# Design review: a nanobody against an actinomycete ABM domain protein

The target was an ABM domain-containing protein from Actinomycetes, and the sequence used may represent a single domain of it.

Target sequence: MSPVIVVATISPKPGEEAAVRDAVLAAIPQVHAEPGCGKYALHEATGDSTDLVMIERWESMEALAAHGKAPALAELGKAIGNLLAAPLDVKTFTAVPAGDDDKGAV

The site was a largely helical surface bordered by a strand and loops, made up mostly of hydrophobic and small residues, with a glutamate and a lysine among them.

Starting nanobody: QVQLQESGGGLVQAGGSLRLSCAASAAKRLVLLMGWYRQAPGKERAAAAAAYPSGETYAADSVKGRFTISRDNAKNTVYLQMNSLKPEDTAVYYCAADVYTFYLETYWGQGTQVTVSS

Predicted complex (target, then binder):
């Protein structure tokens, strides 16, 4: 089973930015405890965008699927799903490792 | 809105073949696992075969070697090639797709009847 990298973009409605960010932050500890979670790290855009980006590593497609159905994400979706300006944008990737093991893979 | 369009069921003699297809209309949302469940009369719905976008596939022991699942990611479509059909394969076959909205939800087709006569 190959690790799966996920890039998830979260776009809050105007005026809901802090509520969305705070709810996502509150969910992180539970997600970190989920089986197969290698990374789950929240990022903010550096320019005018209010988008948030979650960068994730899961040990397998099965681990990612289990995360997708786990309580943390279900509860987060109920709390903030109607506070988003657009549907969650989730993309998956596999690494193309190169160079230094630490620097050349997430 | 997510919709699953199934096709390919029907009546076939034992030893014959059928090919099922299922296309998910998911409006650019990530579709993770796609596959087929089947429900024989008086039985619980059980997994038959499934495929991840990675190309990894799974099949129940009862159908291994006879059923082959394949997936076209560009079309969000899975195909179930069913060979060497037996009367015990008679069931309603339901397409299922796990689609990522905010979390992963399973969507189901309406089901297609496969009947294998002896």
């Amino acid at each position: 089973m190959s690790p799966v990298i996920v890039v998830a973009t979260i776009s809050p409605k105007p005026g809901e930015e802090a509520a969305v960010r705070d709810a996502v932050l509150a969910a992180i500890p539970q997600v970190h405890a989920e089986p197969g979670c290698g990374k789950y790290a929240l990022h903010e855009a550096t320019g005018d965008s209010t988008d948030l980006v979650m960068i994730e590593r899961w040990e397998s497609m099965e681990a990612l699927a289990a995360h997708g159905k786990a309580p943390a994400l279900a509860e987060l979706g109920k709390a903030i799903g109607n506070l988003l300006a657009a549907p969650l944008d989730v993309k998956t990737f596999t690494a193309v490792p190169a160079g230094d093991d630490d620097k050349g893979a997430v | 809105q997510v919709q699953l369009q199934e096709s390919g069921g029907g009546l076939v003699q034992a030893g014959g073949s059928l090919r099922l297809s299922c296309a998910a209309s998911a409006a650019k949302r990530l579709v993770l696992l796609m596959g087929w469940y089947r429900q024989a009369p008086g039985k619980e719905r059980a997994a038959a075969a499934a495929a991840y976008p990675s190309g990894e596939t799974y099949a129940a022991d009862s159908v291994k070697g006879r059923f082959t699942i394949s997936r076209d990611n560009a079309k969000n479509t899975v195909y179930l090639q069913m060979n060497s059909l037996k009367p015990e394969d008679t069931a309603v076959y339901y397409c299922a797709a796990d689609v990522y909205t905010f979390y992963l939800e399973t969507y189901w087709g309406q089901g297609t009847q496969v009947t294998v006569s002896s």

Residues are numbered sequentially along each chain, not by an antibody scheme. Nothing here was measured: the structures were predicted, and every effect on binding was a computed judgement of the modelled interface.

In the starting model, the binder's CDR1 placed Leu30 against target Val90 and Thr92, and Leu32 against target Leu64 and Ala65. CDR2 faced target Met61 and Glu62, while CDR3 extended from the region around target Lys69 to a hydrophobic patch around Ile80. Each candidate was compared with its parent sequence, the best design at that point.

## Y52P

Swapping the binder's CDR2 Tyr52 for proline was predicted to be strongly deleterious. The tyrosine had rested against target Met61 and Glu62, whereas the proline candidate could not be placed reliably on the target. Proline removes the aromatic surface and restricts the backbone, and either change may have unsettled the loop. Tyr52 was kept.

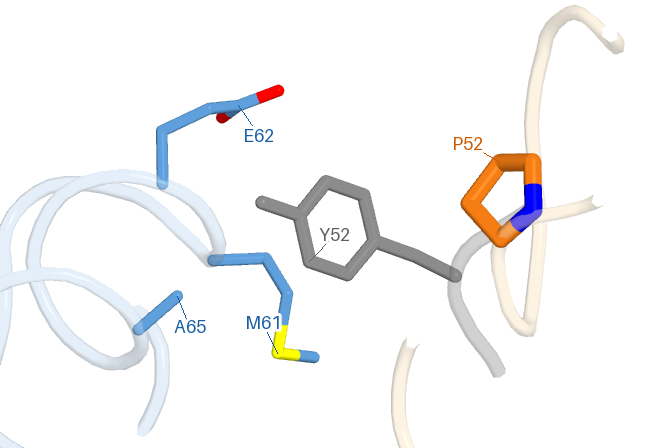
Y52P beside target Met61, Glu62 and Ala65, with the old side chain in gray, the new one in orange and target residues in blue. Here and below, any dashes link polar atoms that lie close in one sampled model; only those that persist from model to model count as bonds in the text.

## L104M

With L104M in CDR3, the modelled interaction became much weaker. Binder Leu104 had lain against target Ala65, Gly68 and Lys69, with a hydrogen bond between its backbone and that of Gly68. Methionine preserved all of this except the Ala65 contact. Its flexible, unbranched chain probably fitted this stretch of helix less well than branched leucine, and the swap was dropped.

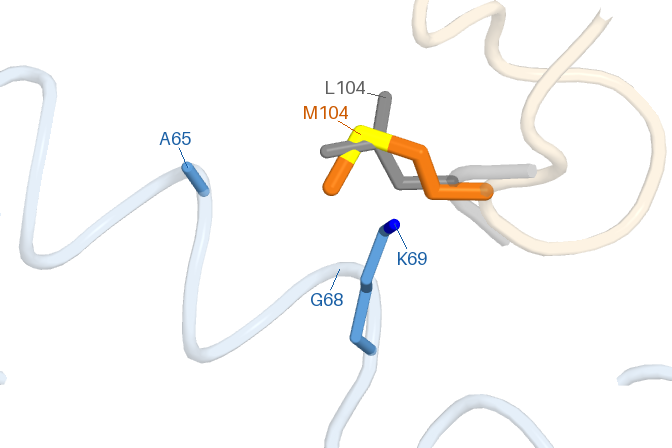
L104M with target Ala65, Gly68 and Lys69.

## Y103W

The CDR3 swap Y103W was predicted to be neutral. Binder Tyr103 had covered target Leu73 and Ala74, and the larger tryptophan also reached Gly77 and Lys78. There appeared to be room for a bigger ring, but the wider coverage brought no clear computed gain, so the parent sequence stood.

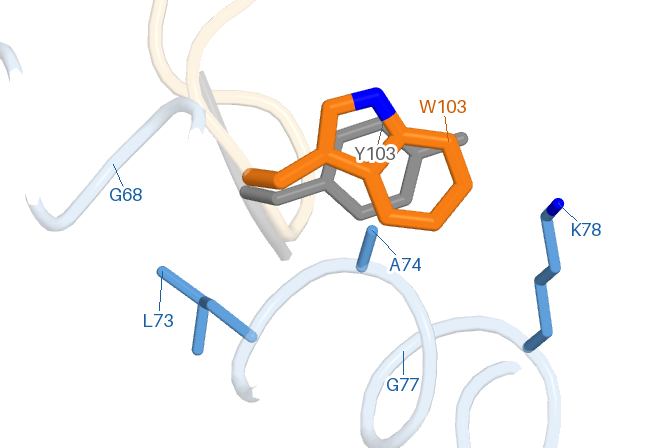
Y103W near target Leu73, Ala74, Gly77 and Lys78.

## S54N

Computed binding went up when the binder's CDR2 Ser54 became asparagine. Both residues touched target Met61, so no new partner explained the gain. The somewhat longer amide may have met the methionine more snugly while remaining compatible with solvent. S54N entered the parent sequence.

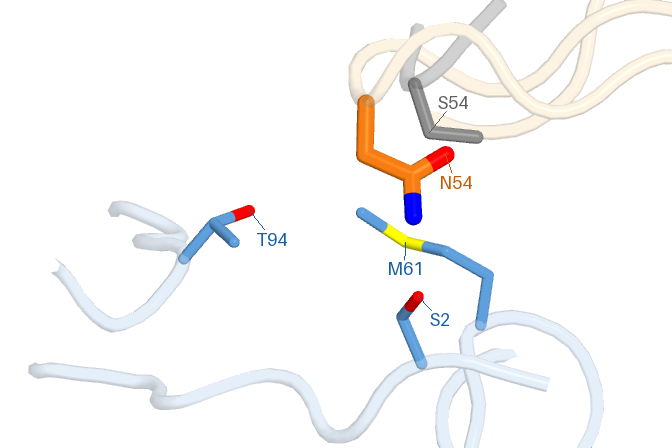
S54N among target Ser2, Met61 and Thr94.

## F102I

F102I, in CDR3, was expected to enhance affinity. Binder Phe102 had occupied the patch formed by target Leu76, Gly77, Ile80, Leu84 and Leu88, and isoleucine engaged the same residues. The difference was therefore plausibly one of shape, with a compact, branched side chain settling among aliphatic neighbours more easily than a flat ring. The swap was carried forward alongside S54N.

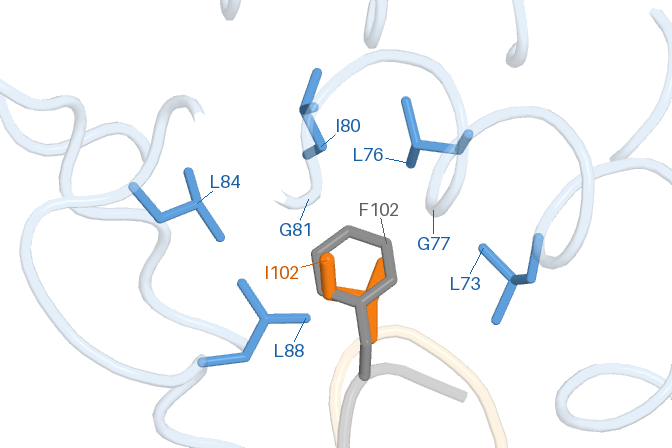
F102I with the surrounding target residues, including Leu76, Gly77, Ile80, Leu84 and Leu88.

## L104W

The candidate with tryptophan at CDR3 position 104 scored far below the parent sequence. Leucine had fitted against target Ala65, Gly68 and Lys69, but no dependable arrangement of the complex emerged with tryptophan. The backbone hydrogen bond to Gly68 had held the chains close together here, which may have left too little room for an indole ring. Leu104 stayed.

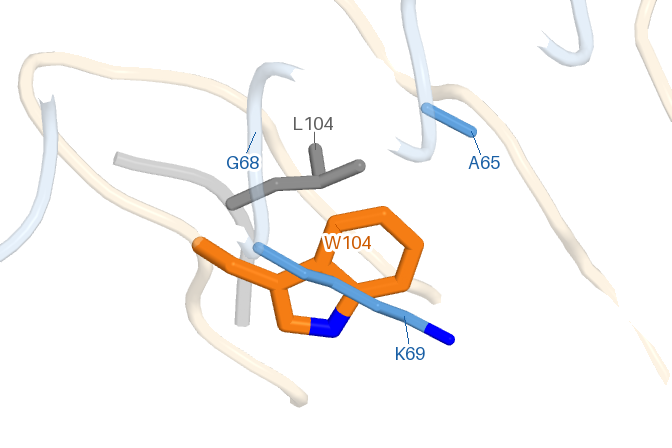
L104W alongside target Ala65, Gly68 and Lys69.

## N54W

In CDR2, N54W was expected to reduce affinity sharply. Binder Asn54 had sat against target Met61, while the tryptophan model was too uncertain for its contacts to be read. Excess bulk or the loss of a polar group could have been responsible. The parent sequence retained asparagine.

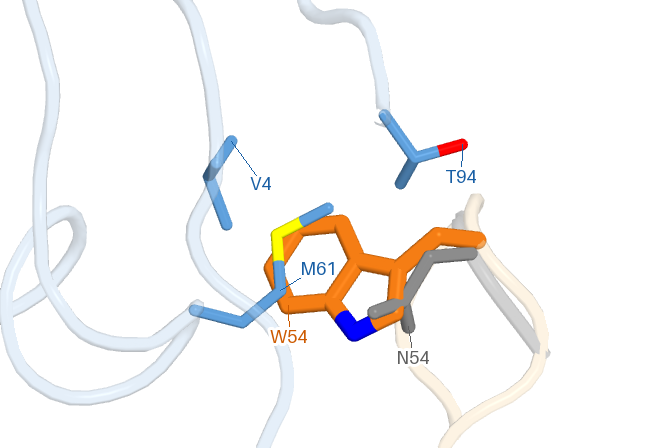
N54W laid onto the earlier design's pose, near target Val4, Met61 and Thr94.

## I102L, Y103R and L104D

Together, the adjacent CDR3 swaps I102L, Y103R and L104D were predicted to be highly deleterious. Binder Leu102 kept target Gly77, Ile80 and Leu88 and gained Leu73, but lost Leu76 and Leu84. Arg103 only grazed target Gly68, whereas the parent's tyrosine had lain on Leu73 and Gly77. Asp104 formed a salt bridge with target Lys69 but gave up Ala65 and Gly68, including the backbone hydrogen bond.

Binder Tyr100 also gained packing and a hydrogen bond with target His67. The new polar interactions apparently could not make up for the lost hydrophobic fit, although no single swap could be blamed. None was kept.

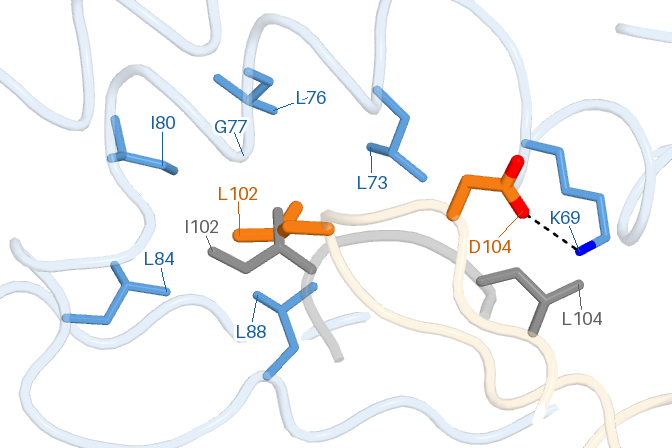
I102L and L104D with target residues including Lys69, Leu73, Leu76, Ile80 and Leu84.

## D98T

Computed binding fell steeply with D98T in CDR3. Binder Asp98 had formed a salt bridge with target Lys69, and the threonine candidate yielded no trustworthy bound structure. Threonine lacks the charge, and its branching next to the backbone may also have altered the base of the loop. These effects could not be separated, and Asp98 was retained.

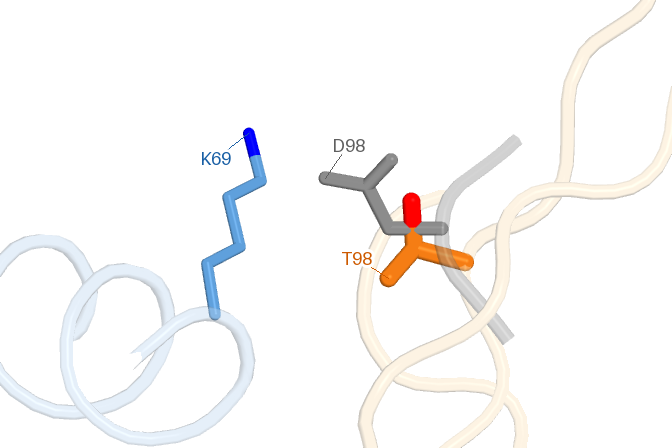
D98T opposite target Lys69.

## Y52F, Y100P and Y103K

Combining Y52F in CDR2 with Y100P and Y103K in CDR3 made the modelled interaction weaker. Binder Phe52 still met target Met61 and Glu62 and added Ala65. Pro100 held on to target Val90 but lost the tyrosine's contacts with Gly68 and Leu73. Lys103 stayed on target Leu73 and exchanged Gly77 for Ala74, while binder Ile102 slipped away from target Leu88.

Losing the ring at position 100 was a plausible cause, but that swap was not tested alone. The parent sequence remained unchanged.

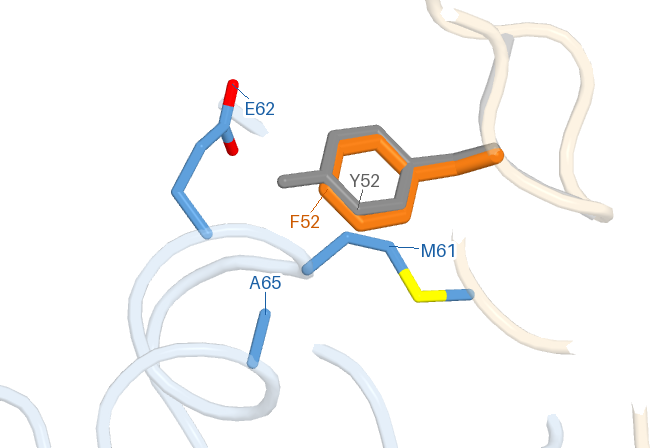
Y52F next to target Met61, Glu62 and Ala65.

## N54Q, E56A and T106G

A candidate carrying N54Q and E56A in CDR2 and T106G in CDR3 scored far below its parent. Beforehand, binder Asn54 had touched target Met61, Glu56 had sat near the like-charged target Glu62, and Thr106 had hydrogen-bonded to target Lys69. The new complex was too uncertain to interpret.

Removing Glu56 might have eased repulsion, but any such benefit could have been outweighed by a longer residue at 54 or by a flexible glycine lacking threonine's hydroxyl. All three swaps were discarded.

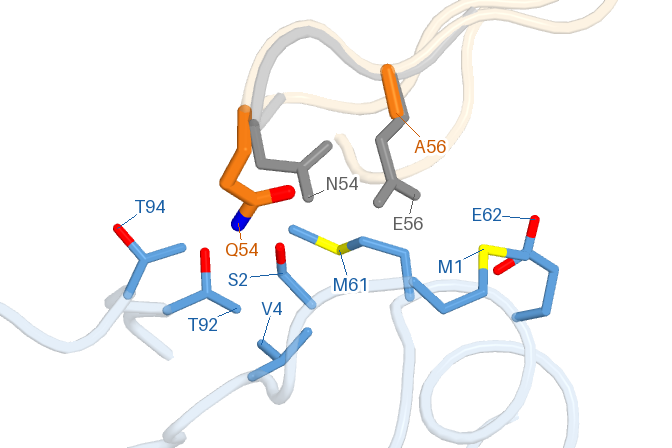
N54Q and E56A laid onto the earlier design's pose, with target residues including Met61, Glu62, Thr92 and Thr94.

## L104Y

A large drop in computed binding followed L104Y in CDR3. Tyrosine maintained leucine's contacts with target Ala65 and Gly68, along with the backbone hydrogen bond, but lost Lys69. Elsewhere, binder Tyr100 left target Gly68 and binder Ile102 gained target Gly81, suggesting that the loop had shifted to accommodate the ring. As with methionine, keeping the hydrogen bond was not enough, and leucine remained.

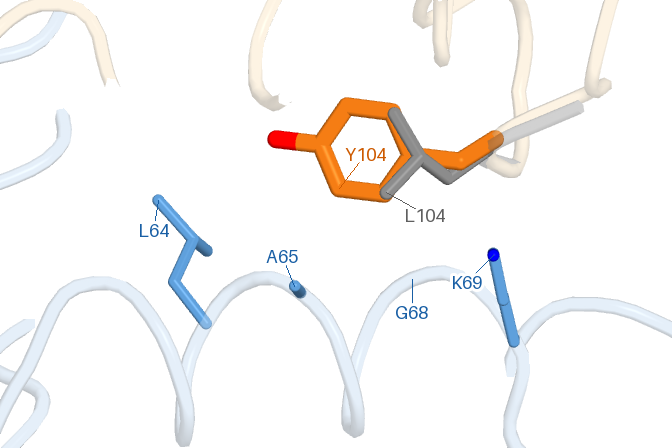
L104Y against target Leu64, Ala65, Gly68 and Lys69.

## N54L

Leucine in place of the binder's CDR2 Asn54 was predicted to be severely deleterious. It kept the contact with target Met61 and added Thr94, while binder Leu30 gained target Thr92, so the contacts did not explain the loss. Because leucine is close to asparagine in size, this result and N54W together suggested a preference for a small polar residue. Asn54 stayed.

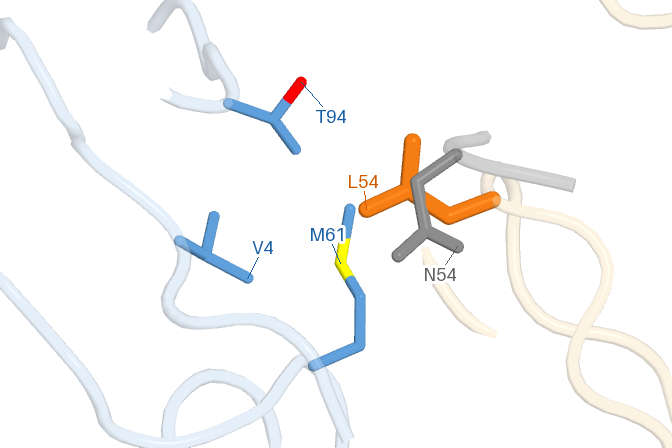
N54L near target Val4, Met61 and Thr94.

## Y58N

The Y58N swap in CDR2 left computed binding essentially unchanged. Binder Tyr58 had leaned on target Glu62 and hydrogen-bonded to it, whereas the shorter asparagine made no consistent contact. That bond probably contributed little, as is common where water can supply an alternative partner. The parent sequence kept its tyrosine.

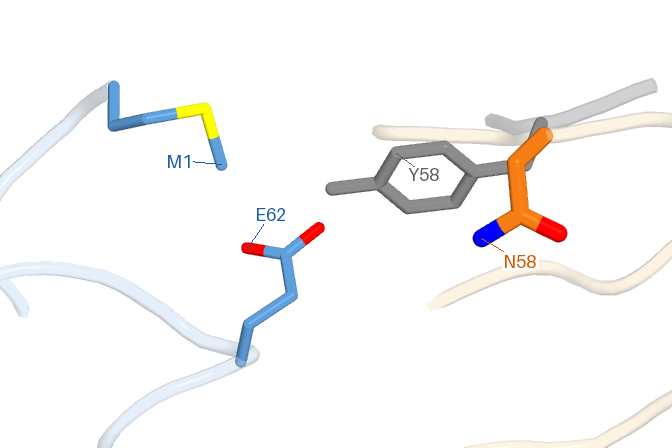
Y58N with target Met1 and Glu62.

## P53V, Y100F and T101I

With P53V in CDR2 and Y100F and T101I in CDR3, the modelled interaction grew stronger. Binder Pro53 had rested on target Met61, while valine only brushed Met61 and Thr92. Phe100 retained target Gly68 and Val90 and traded Leu73 for Leu64. Position 101 made only glancing contact with target Leu88, before and after.

Binder Leu32 gained target Met61, but Ile102 lost target Leu88, and the salt bridge from binder Asp98 to target Lys69 disappeared. That bridge thus seemed dispensable here, so the D98T result may have reflected loop structure as well as charge. Removing the hydroxyl at position 100 may have suited its nonpolar surroundings, though none of the swaps was isolated. All three joined the parent sequence.

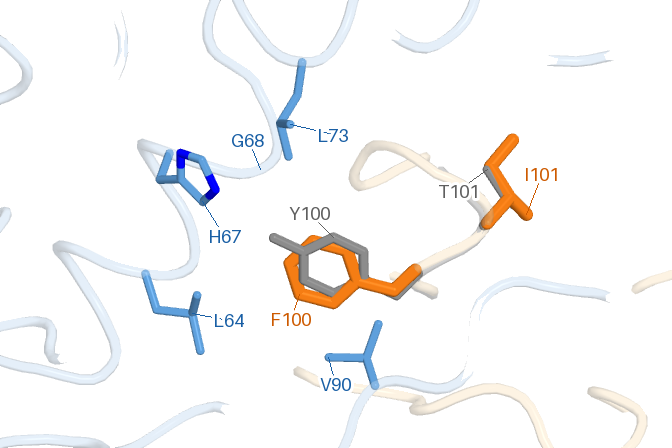
Y100F and T101I with target Leu64, His67, Gly68, Leu73 and Val90.

## Y52K

Swapping CDR2 Tyr52 for lysine was expected to reduce affinity greatly. Lysine still touched target Met61 and replaced the ring's packing against Glu62 with a salt bridge. Binder Arg29 gained target Pro87, but binder Leu32 lost Met61 and binder Phe100 lost Val90. The charge pair appeared to be a poor substitute for a ring that may also have supported the surrounding fit. The swap was rejected.

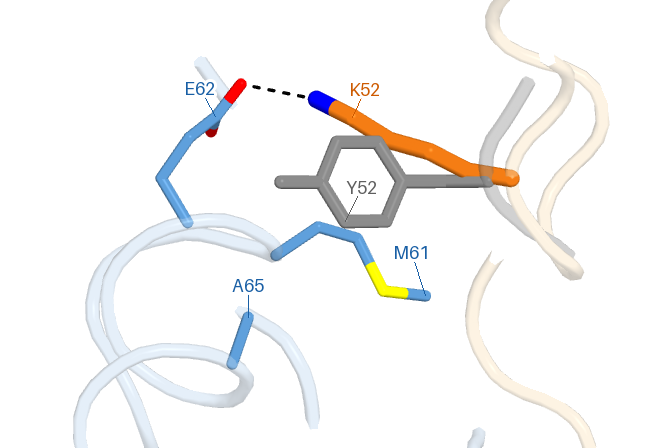
Y52K facing target Met61, Glu62 and Ala65.

## The design with P53V, S54N, Y100F, T101I and F102I

The best design overall carried these five swaps. It scored far above the starting nanobody, and its interface was predicted with confidence.

Final sequence: QVQLQESGGGLVQAGGSLRLSCAASAAKRLVLLMGWYRQAPGKERAAAAAAYVNGETYAADSVKGRFTISRDNAKNTVYLQMNSLKPEDTAVYYCAADVFIIYLETYWGQGTQVTVSS

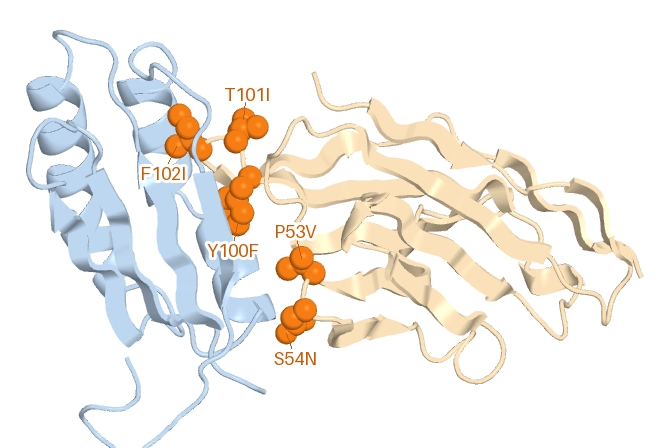
The whole final complex, with the target in pale blue, the binder in pale orange and the side chains that differ from the start as orange spheres.

The predictions favored a closely fitted, hydrophobic CDR3. Binder position 104 called for leucine, spanning target Ala65, Gly68 and Lys69 with a backbone hydrogen bond to Gly68. At 102, isoleucine was preferred to phenylalanine for the patch around target Leu76, Ile80 and Leu84. An aromatic ring appeared to suit 100, against target Leu64, Gly68 and Val90, although that evidence came from combined swaps. Position 103 accepted either tyrosine or tryptophan.

Around target Met61 and Glu62, the predictions favored an aromatic residue at binder position 52 and a small polar one at 54, where asparagine did best. Tyr58 appeared replaceable. Asp98 was worth keeping even though its salt bridge did not persist. Binder Leu30, Leu32 and Thr106 remained in contact but were never tested individually, nor was the possible repulsion between binder Glu56 and target Glu62.

The predictions argued against methionine or large rings at 104, leucine or tryptophan at 54, proline or lysine at 52, and threonine at 98. Candidates that gave up close packing for a new salt bridge to target Glu62 or Lys69 also scored far below their parents.